Researcher: The target is a DUF2187 domain-containing protein from Sporosarcina.

Target sequence: MKELIRLAFPRKDRPISDFVASRYVDEVISFNRNQHEVSGTIHKILENSVIVKISEADAEQIGAASNMTVVAHKNYTVE

Starting minibinder: TLEILDDMLDEADDMSDKELAKKVKKALKKLGGKKLLKVFKKGFKKAIKRAKRNGKSSETLKQAIIQIIDILMILADSD

Predicted starting complex, target first:
């Protein structure tokens, strides 16, 4: 029963991509926040986002409460 | 708890501010413990107060709730 339901709706409920599968802890990524371009390192990888470590200076610039912030996978790039 | 918050952040665009706040509070009661729930309630109270000062835009309140979710994810991860 559950396997048939997964086959019927796999495309919309499974956003795991080659991009996300290629991410790794400590990878440098870039994103825009509050009109600033910020770079940080991946601290933890989640299904829909990453937790990113940023510098204290960048945290102050974007108004973050700490040197950690959450970025959706669609909102950052890698180099 | 982290995975649930991540899913809510991804789904936030499809919810009203009231529905999002209700889902976050419900999830934290069940899985997140009293500390995270207290942080959410404090932040939500501040967001409502700010919204009253600046007009009661649903979008403004929803963005404040999204910021609270980001903070909750960082706190859940740091433990």
């Amino acid at each position: 029963m559950k396997e048939l339901i997964r086959l019927a709706f796999p495309r919309k409920d499974r956003p795991i991509s080659d991009f996300v599968a290629s991410r790794y802890v400590d990878e440098v990524i870039s994103f825009n926040r509050n009109q600033h371009e910020v770079s940080g390192t991946i601290h933890k990888i989640l299904e829909n986002s990453v937790i990113v470590k940023i510098s204290e200076a960048d945290a102050e610039q974007i108004g973050a409460a700490s040197n950690m912030t959450v970025v959706a996978h669609k909102n950052y790039t890698v180099e | 708890t982290l995975e649930i918050l991540d899913d809510m952040l991804d789904e936030a665009d499809d919810m009203s501010d009231k529905e999002l706040a209700k889902k976050v509070k419900k999830a934290l009661k069940k899985l997140g413990g009293k500390k995270l729930l207290k942080v959410f309630k404090k932040g939500f109270k501040k967001a409502i107060k700010r919204a009253k000062r600046n007009g009661k835009s649903s979008e403004t309140l929803k963005q404040a709730i999204i910021q609270i979710i980001d903070i909750l994810m960082i706190l859940a991860d740091s433990d």

Modeller: All structures and binding effects here are model predictions, and experiments might show otherwise.

Researcher: Is E3D+D7N+L9F+D70R better, worse or the same as the starting binder?

Modeller: Far better, by prediction, so it becomes the running best. In binder helix 1, L9 only grazes target V70, whereas F9 packs against target S49, V70 and A72. N7 keeps a hydrogen bond to target N48 while removing a negative charge near target E47. In helix 4, R70 adds a hydrogen bond to the target's V70 backbone, despite lying near positive target R33. D3 has no steady contact. Fuller packing and less repulsion from target E47 may both help, but no substitution is isolated.

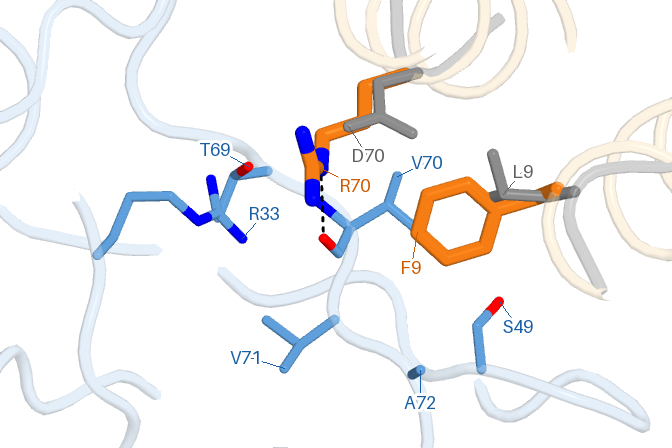
D70R and L9F near target R33, S49, V70 and A72, with old side chains gray, new ones orange and target residues blue. Each close-up shows one of several predicted models, with close polar atoms joined by dashes; the description keeps to bonds found in a majority of the models.

Researcher: Is binding enhanced by D6K+F9I+R70Y+I74V?

Modeller: No, predicted binding is greatly diminished, with no reliable placement on the target. Binder D6 normally hydrogen bonds to the target's E47 and N48 backbone and to S49. Lysine cannot accept such bonds, which may contribute.

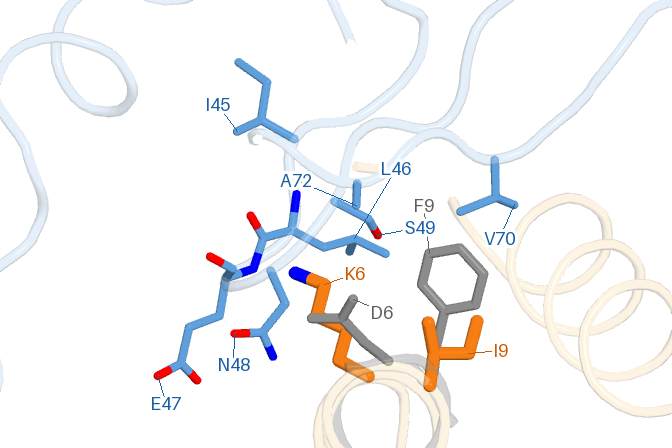
D6K and F9I overlaid on the earlier pose, near target E47, N48, S49 and V70.

Researcher: What happens to affinity with D10L+R70D?

Modeller: Predicted affinity falls sharply. Binder L10 rests against target N48 as the aspartate did. D70 keeps the bond to the target's V70 backbone, adds one to target T69 and removes the like charge near target R33. These contacts don't explain the drop.

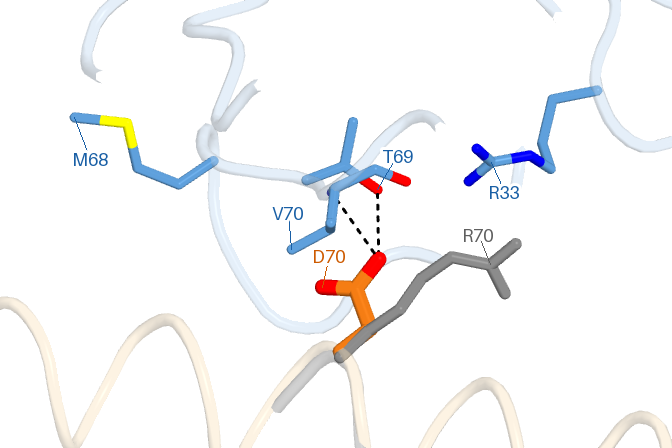
R70D beside target R33, T69 and V70.

Researcher: Following L2M+D6E+D77V, how does the binder compare with the running best?

Modeller: It is predicted to bind worse. In helix 4, binder D77 has a hydrogen bond to target H43 and a salt bridge to target K44, and nonpolar valine makes neither. E6 keeps backbone bonds but brings its charge near target E47. M2 retains packing on target L46 but not K44.

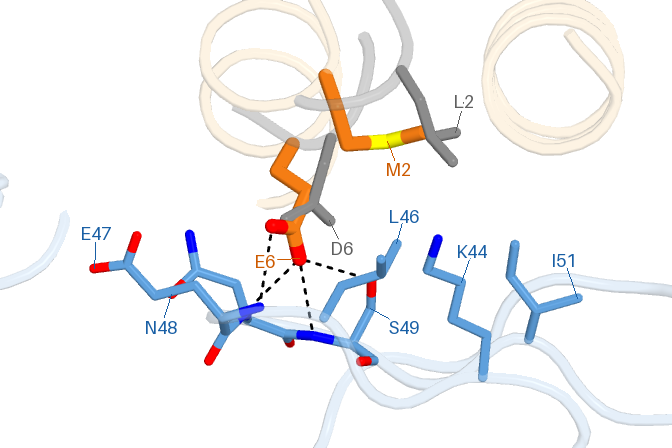
D6E and L2M beside target K44, L46, E47 and N48.

Researcher: Is N7M+F9M+E11M+D77F better, worse or the same?

Modeller: Worse, in the prediction. Binder F77 packs against target K44, L46 and I51, but gives up the aspartate's polar bonds. M7 loses the hydrogen bond to target N48, M9 packs only on target V70, and M11 has no steady contact. Hydrophobic bulk seems a poor exchange for those interactions.

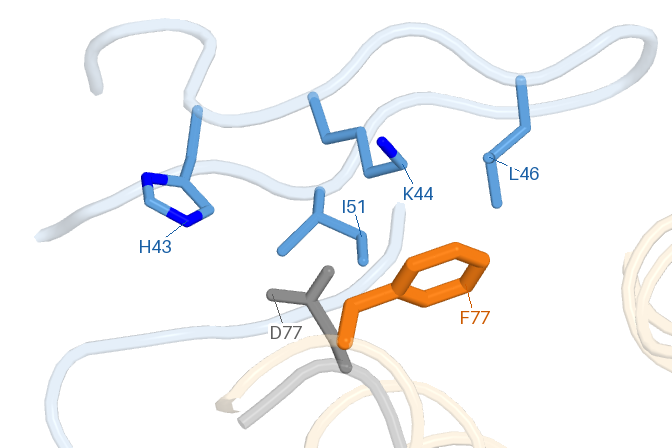
D77F beside target H43, K44, L46 and I51.

Researcher: Does D10G+I71T+I74V enhance binding?

Modeller: Yes, predicted binding is enhanced, and this becomes the running best. Binder G10 and T71 now only brush target N48 and A65, respectively, and V74 packs on target M68 but no longer T69 or V70. Meanwhile binder D6 gains a bond to the target's S49 backbone, and binder D77 packs against target K44. Smaller side chains may let both aspartates settle better.

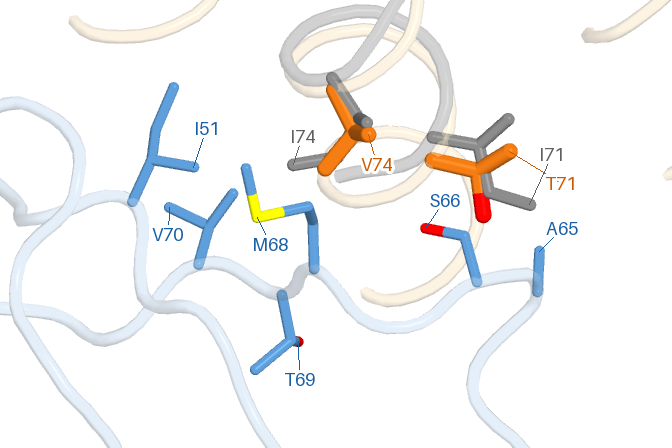
I74V and I71T near target A65, M68, T69 and V70.

Researcher: What does L2M+F9V+G10S do to affinity?

Modeller: Modelled affinity falls. Binder V9 scarcely reaches the target S49 and V70 that phenylalanine covers, and M2 keeps target L46 but loses I51. S10 restores packing on target N48, apparently too little to compensate.

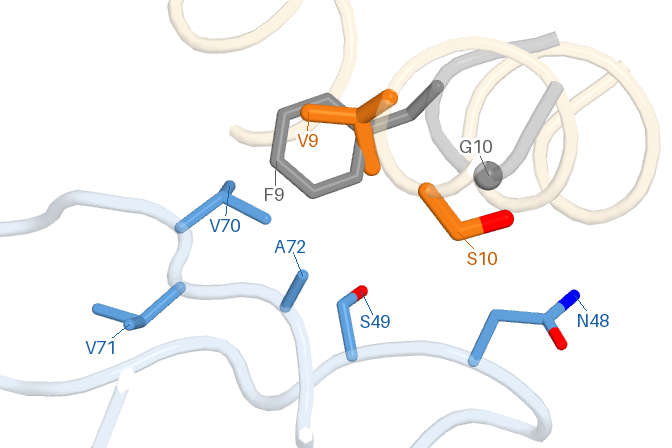
F9V and G10S near target N48, S49, V70 and A72.

Researcher: How does F9V+R70Q+M73W compare with the running best?

Modeller: It is predicted to bind far worse, and its position is uncertain. All three original binder residues pack on target V70, so shrinking one, changing another and enlarging the third may spoil that shared fit.

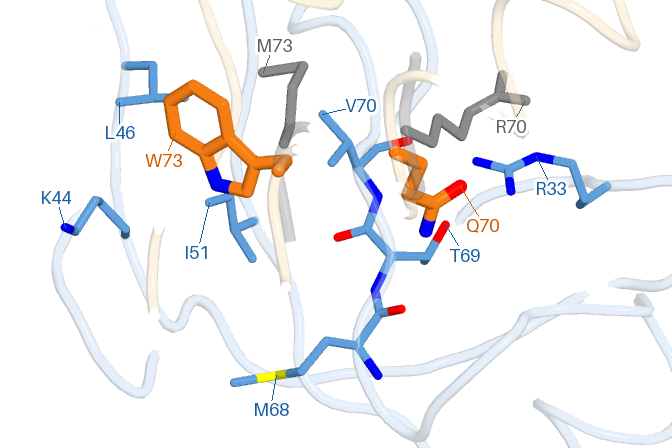
R70Q and M73W overlaid on the earlier pose, near target R33, I51 and V70.

Researcher: Is L2Y+D6E+R70K+D77N better, worse or the same?

Modeller: Far worse, as computed, with no dependable pose. Most of these substitutions look conservative, but binder E6 is longer than aspartate and N77 lacks the charge for a salt bridge to target K44. Both polar anchors may be disturbed together.

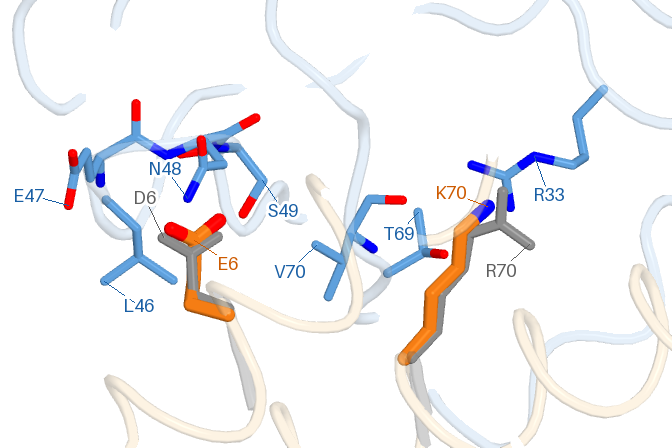
D6E and R70K overlaid on the earlier pose, near target R33, E47, N48 and V70.

Researcher: Is binding enhanced by D6S+N7A+F9I?

Modeller: No, it is heavily diminished in the model. Binder S6 keeps part of the aspartate's network but loses the bonds to the target's E47 backbone and N48 side chain. I9 packs only on target A72, while A7 just skims target N48, much as before. Helix 1 probably loses both polar and hydrophobic grip.

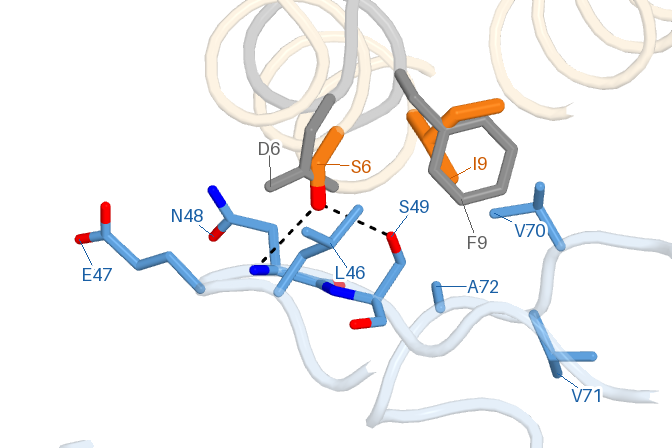
D6S and F9I beside target E47, N48, S49 and A72.

Researcher: What happens to affinity with N7Y+M73L+V74L?

Modeller: Predicted affinity falls steeply. Binder L73 still packs on target V70, L74 reaches V70 as well as target M68, and Y7 makes only glancing contacts. However, the binder shifts. Its E11 gains a salt bridge to target R14, but its D77 loses the bond to target H43 and its L2 leaves target I51. The altered shapes may unseat it.

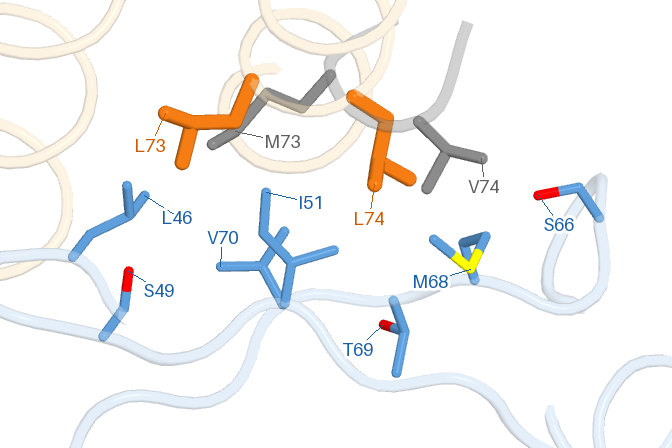
V74L and M73L near target I51, M68 and V70.

Researcher: Following K25E+K41R+R70E+D77S, how does the binder compare?

Modeller: It is expected to bind worse. Binder S77 loses the bonds to target H43 and K44. E70 still packs on target V70 but loses its backbone bond, and shows no salt bridge to target R33. Binder positions 25 and 41 have no steady contact, so the lost bonds are the likelier cause.

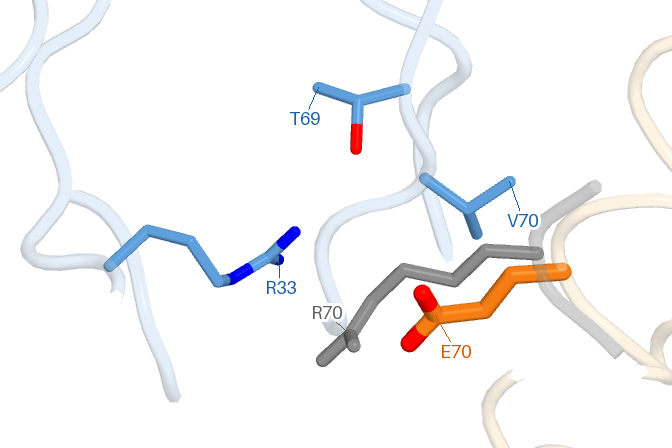
R70E beside target R33, T69 and V70.

Researcher: Is D6R+F9Y+R70L+V74M better, worse or the same?

Modeller: Predicted to be far worse, without a trustworthy pose. Binder R6 puts a long hydrogen bond donor where a short acceptor meets the target's loop, and L70 cannot offer arginine's side-chain bond. Either could matter, as could the other changes.

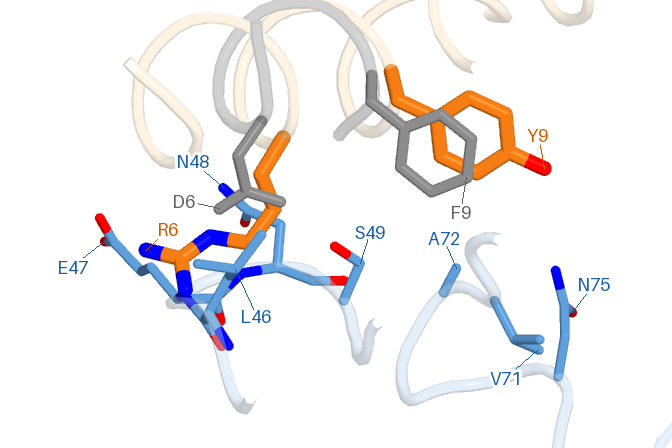
D6R and F9Y overlaid on the earlier pose, near target E47, N48, S49 and A72.

Researcher: Does F9G+R70V+V74F enhance binding?

Modeller: No, predicted binding is much diminished, and no clear placement emerges. Binder G9 removes the ring and V70 the arginine that both rest on the target's V70, while binder F74 may crowd target M68.

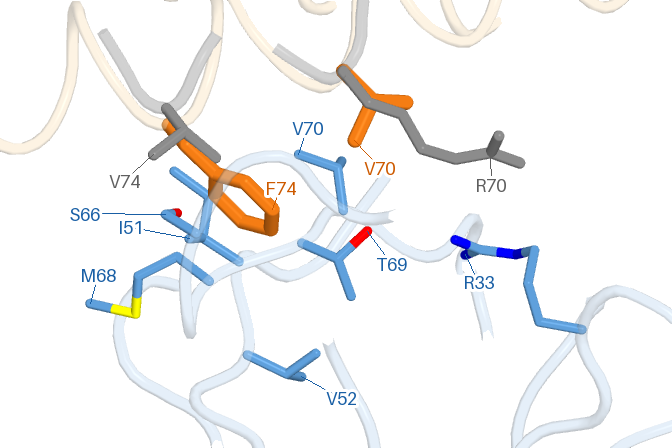
R70V and V74F overlaid on the earlier pose, near target R33, M68 and V70.

Researcher: What does I4T+K18Y+K42R do to affinity?

Modeller: Predicted affinity holds about steady, so the running best stays. None of these binder positions, in helices 1, 2 and 3, touches the target consistently before or after.

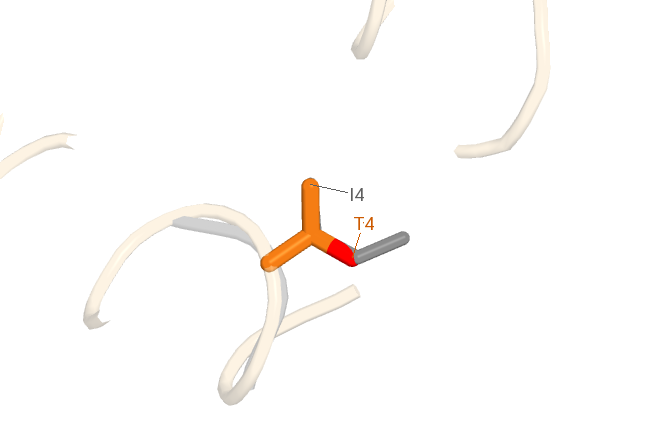
I4T, with no target residue near enough to draw.

Researcher: How does L2A+D3N+N7Q+F9L compare with the running best?

Modeller: It binds worse, by prediction. Binder A2 and L9 merely graze target L46 and V70, respectively, where leucine and phenylalanine pack well. N3 and Q7 remain marginal contacts. Thinner hydrophobic packing is the likely cost.

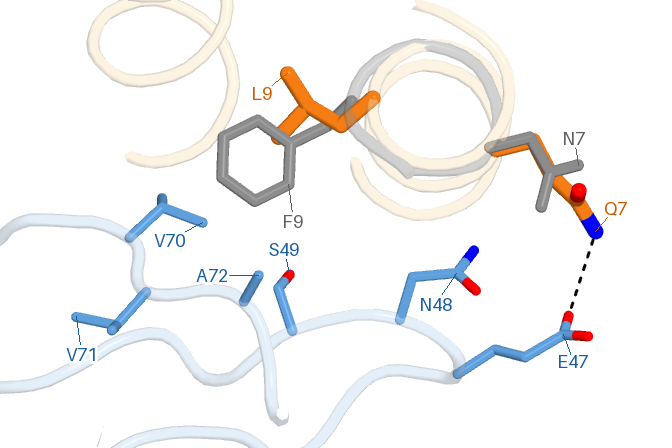
F9L and N7Q near target N48, S49, V70 and A72.

Researcher: Is I4T+D17P better, worse or the same?

Modeller: Better, in the model, and it becomes the running best. Neither binder position has a steady target contact before or after, so contacts don't explain it. Proline near the start of helix 2 might steady the fold, but it is never tested alone.

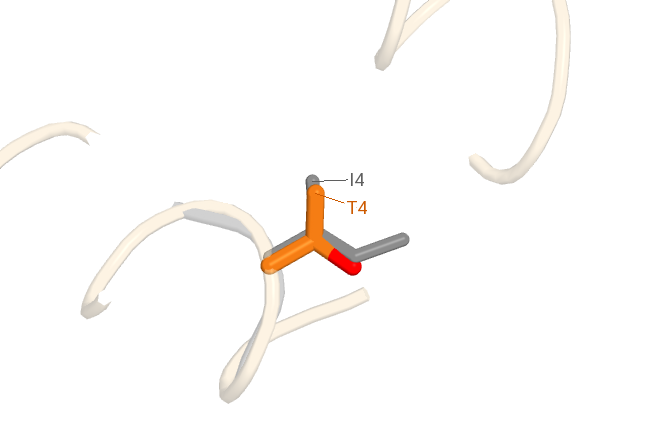
I4T, with no target residue within drawing range.

Researcher: Is binding enhanced by K52R+S78M?

Modeller: No, predicted binding is essentially unaltered, and the running best stays. These binder positions, in helices 3 and 4, make no lasting target contact with either side chain.

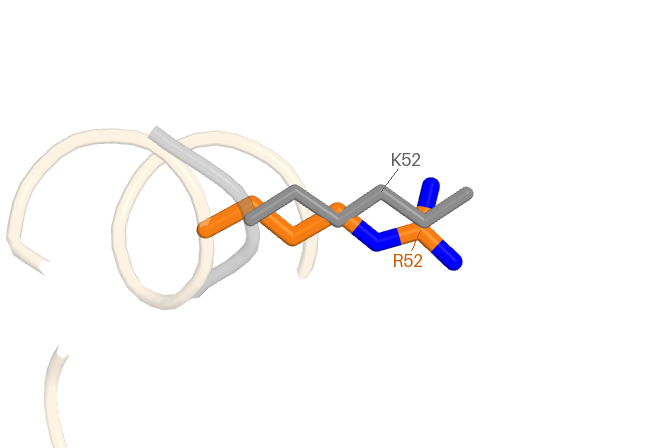
K52R, with no target residue close enough to show.

Researcher: Which design is best overall?

Modeller: The one carrying E3D+I4T+D7N+L9F+D10G+D17P+D70R+I71T+I74V, predicted to bind far better than the start, with a confidently modelled interface.

Final binder: TLDTLDNMFGEADDMSPKELAKKVKKALKKLGGKKLLKVFKKGFKKAIKRAKRNGKSSETLKQAIIQIIRTLMVLADSD

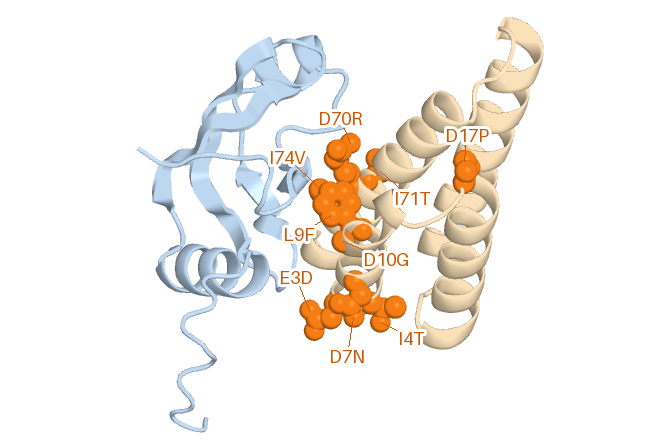
The final complex, target pale blue and binder pale orange, with side chains that differ from the start as orange spheres.

Researcher: What does this target want from a binder?

Modeller: The predictions favor two aspartate anchors: binder D6, hydrogen bonding to target E47, N48 and S49, and binder D77, meeting target H43 and K44. For packing, they favor binder L2 on target L46 and I51, an aromatic F9 across target S49, V70 and A72, M73 on target V70, and a compact V74 on target M68. Binder R70 bonds to the target's V70 backbone and is favored despite nearby target R33. At the edges, neutral binder N7 bonds to target N48, and binder D13 forms a salt bridge with target K74.

The predictions disfavor replacing either anchor, even conservatively, shrinking binder positions 2 or 9, swapping out its R70, or enlarging its positions 73 and 74. Since substitutions always come in groups, each single-position preference is an inference.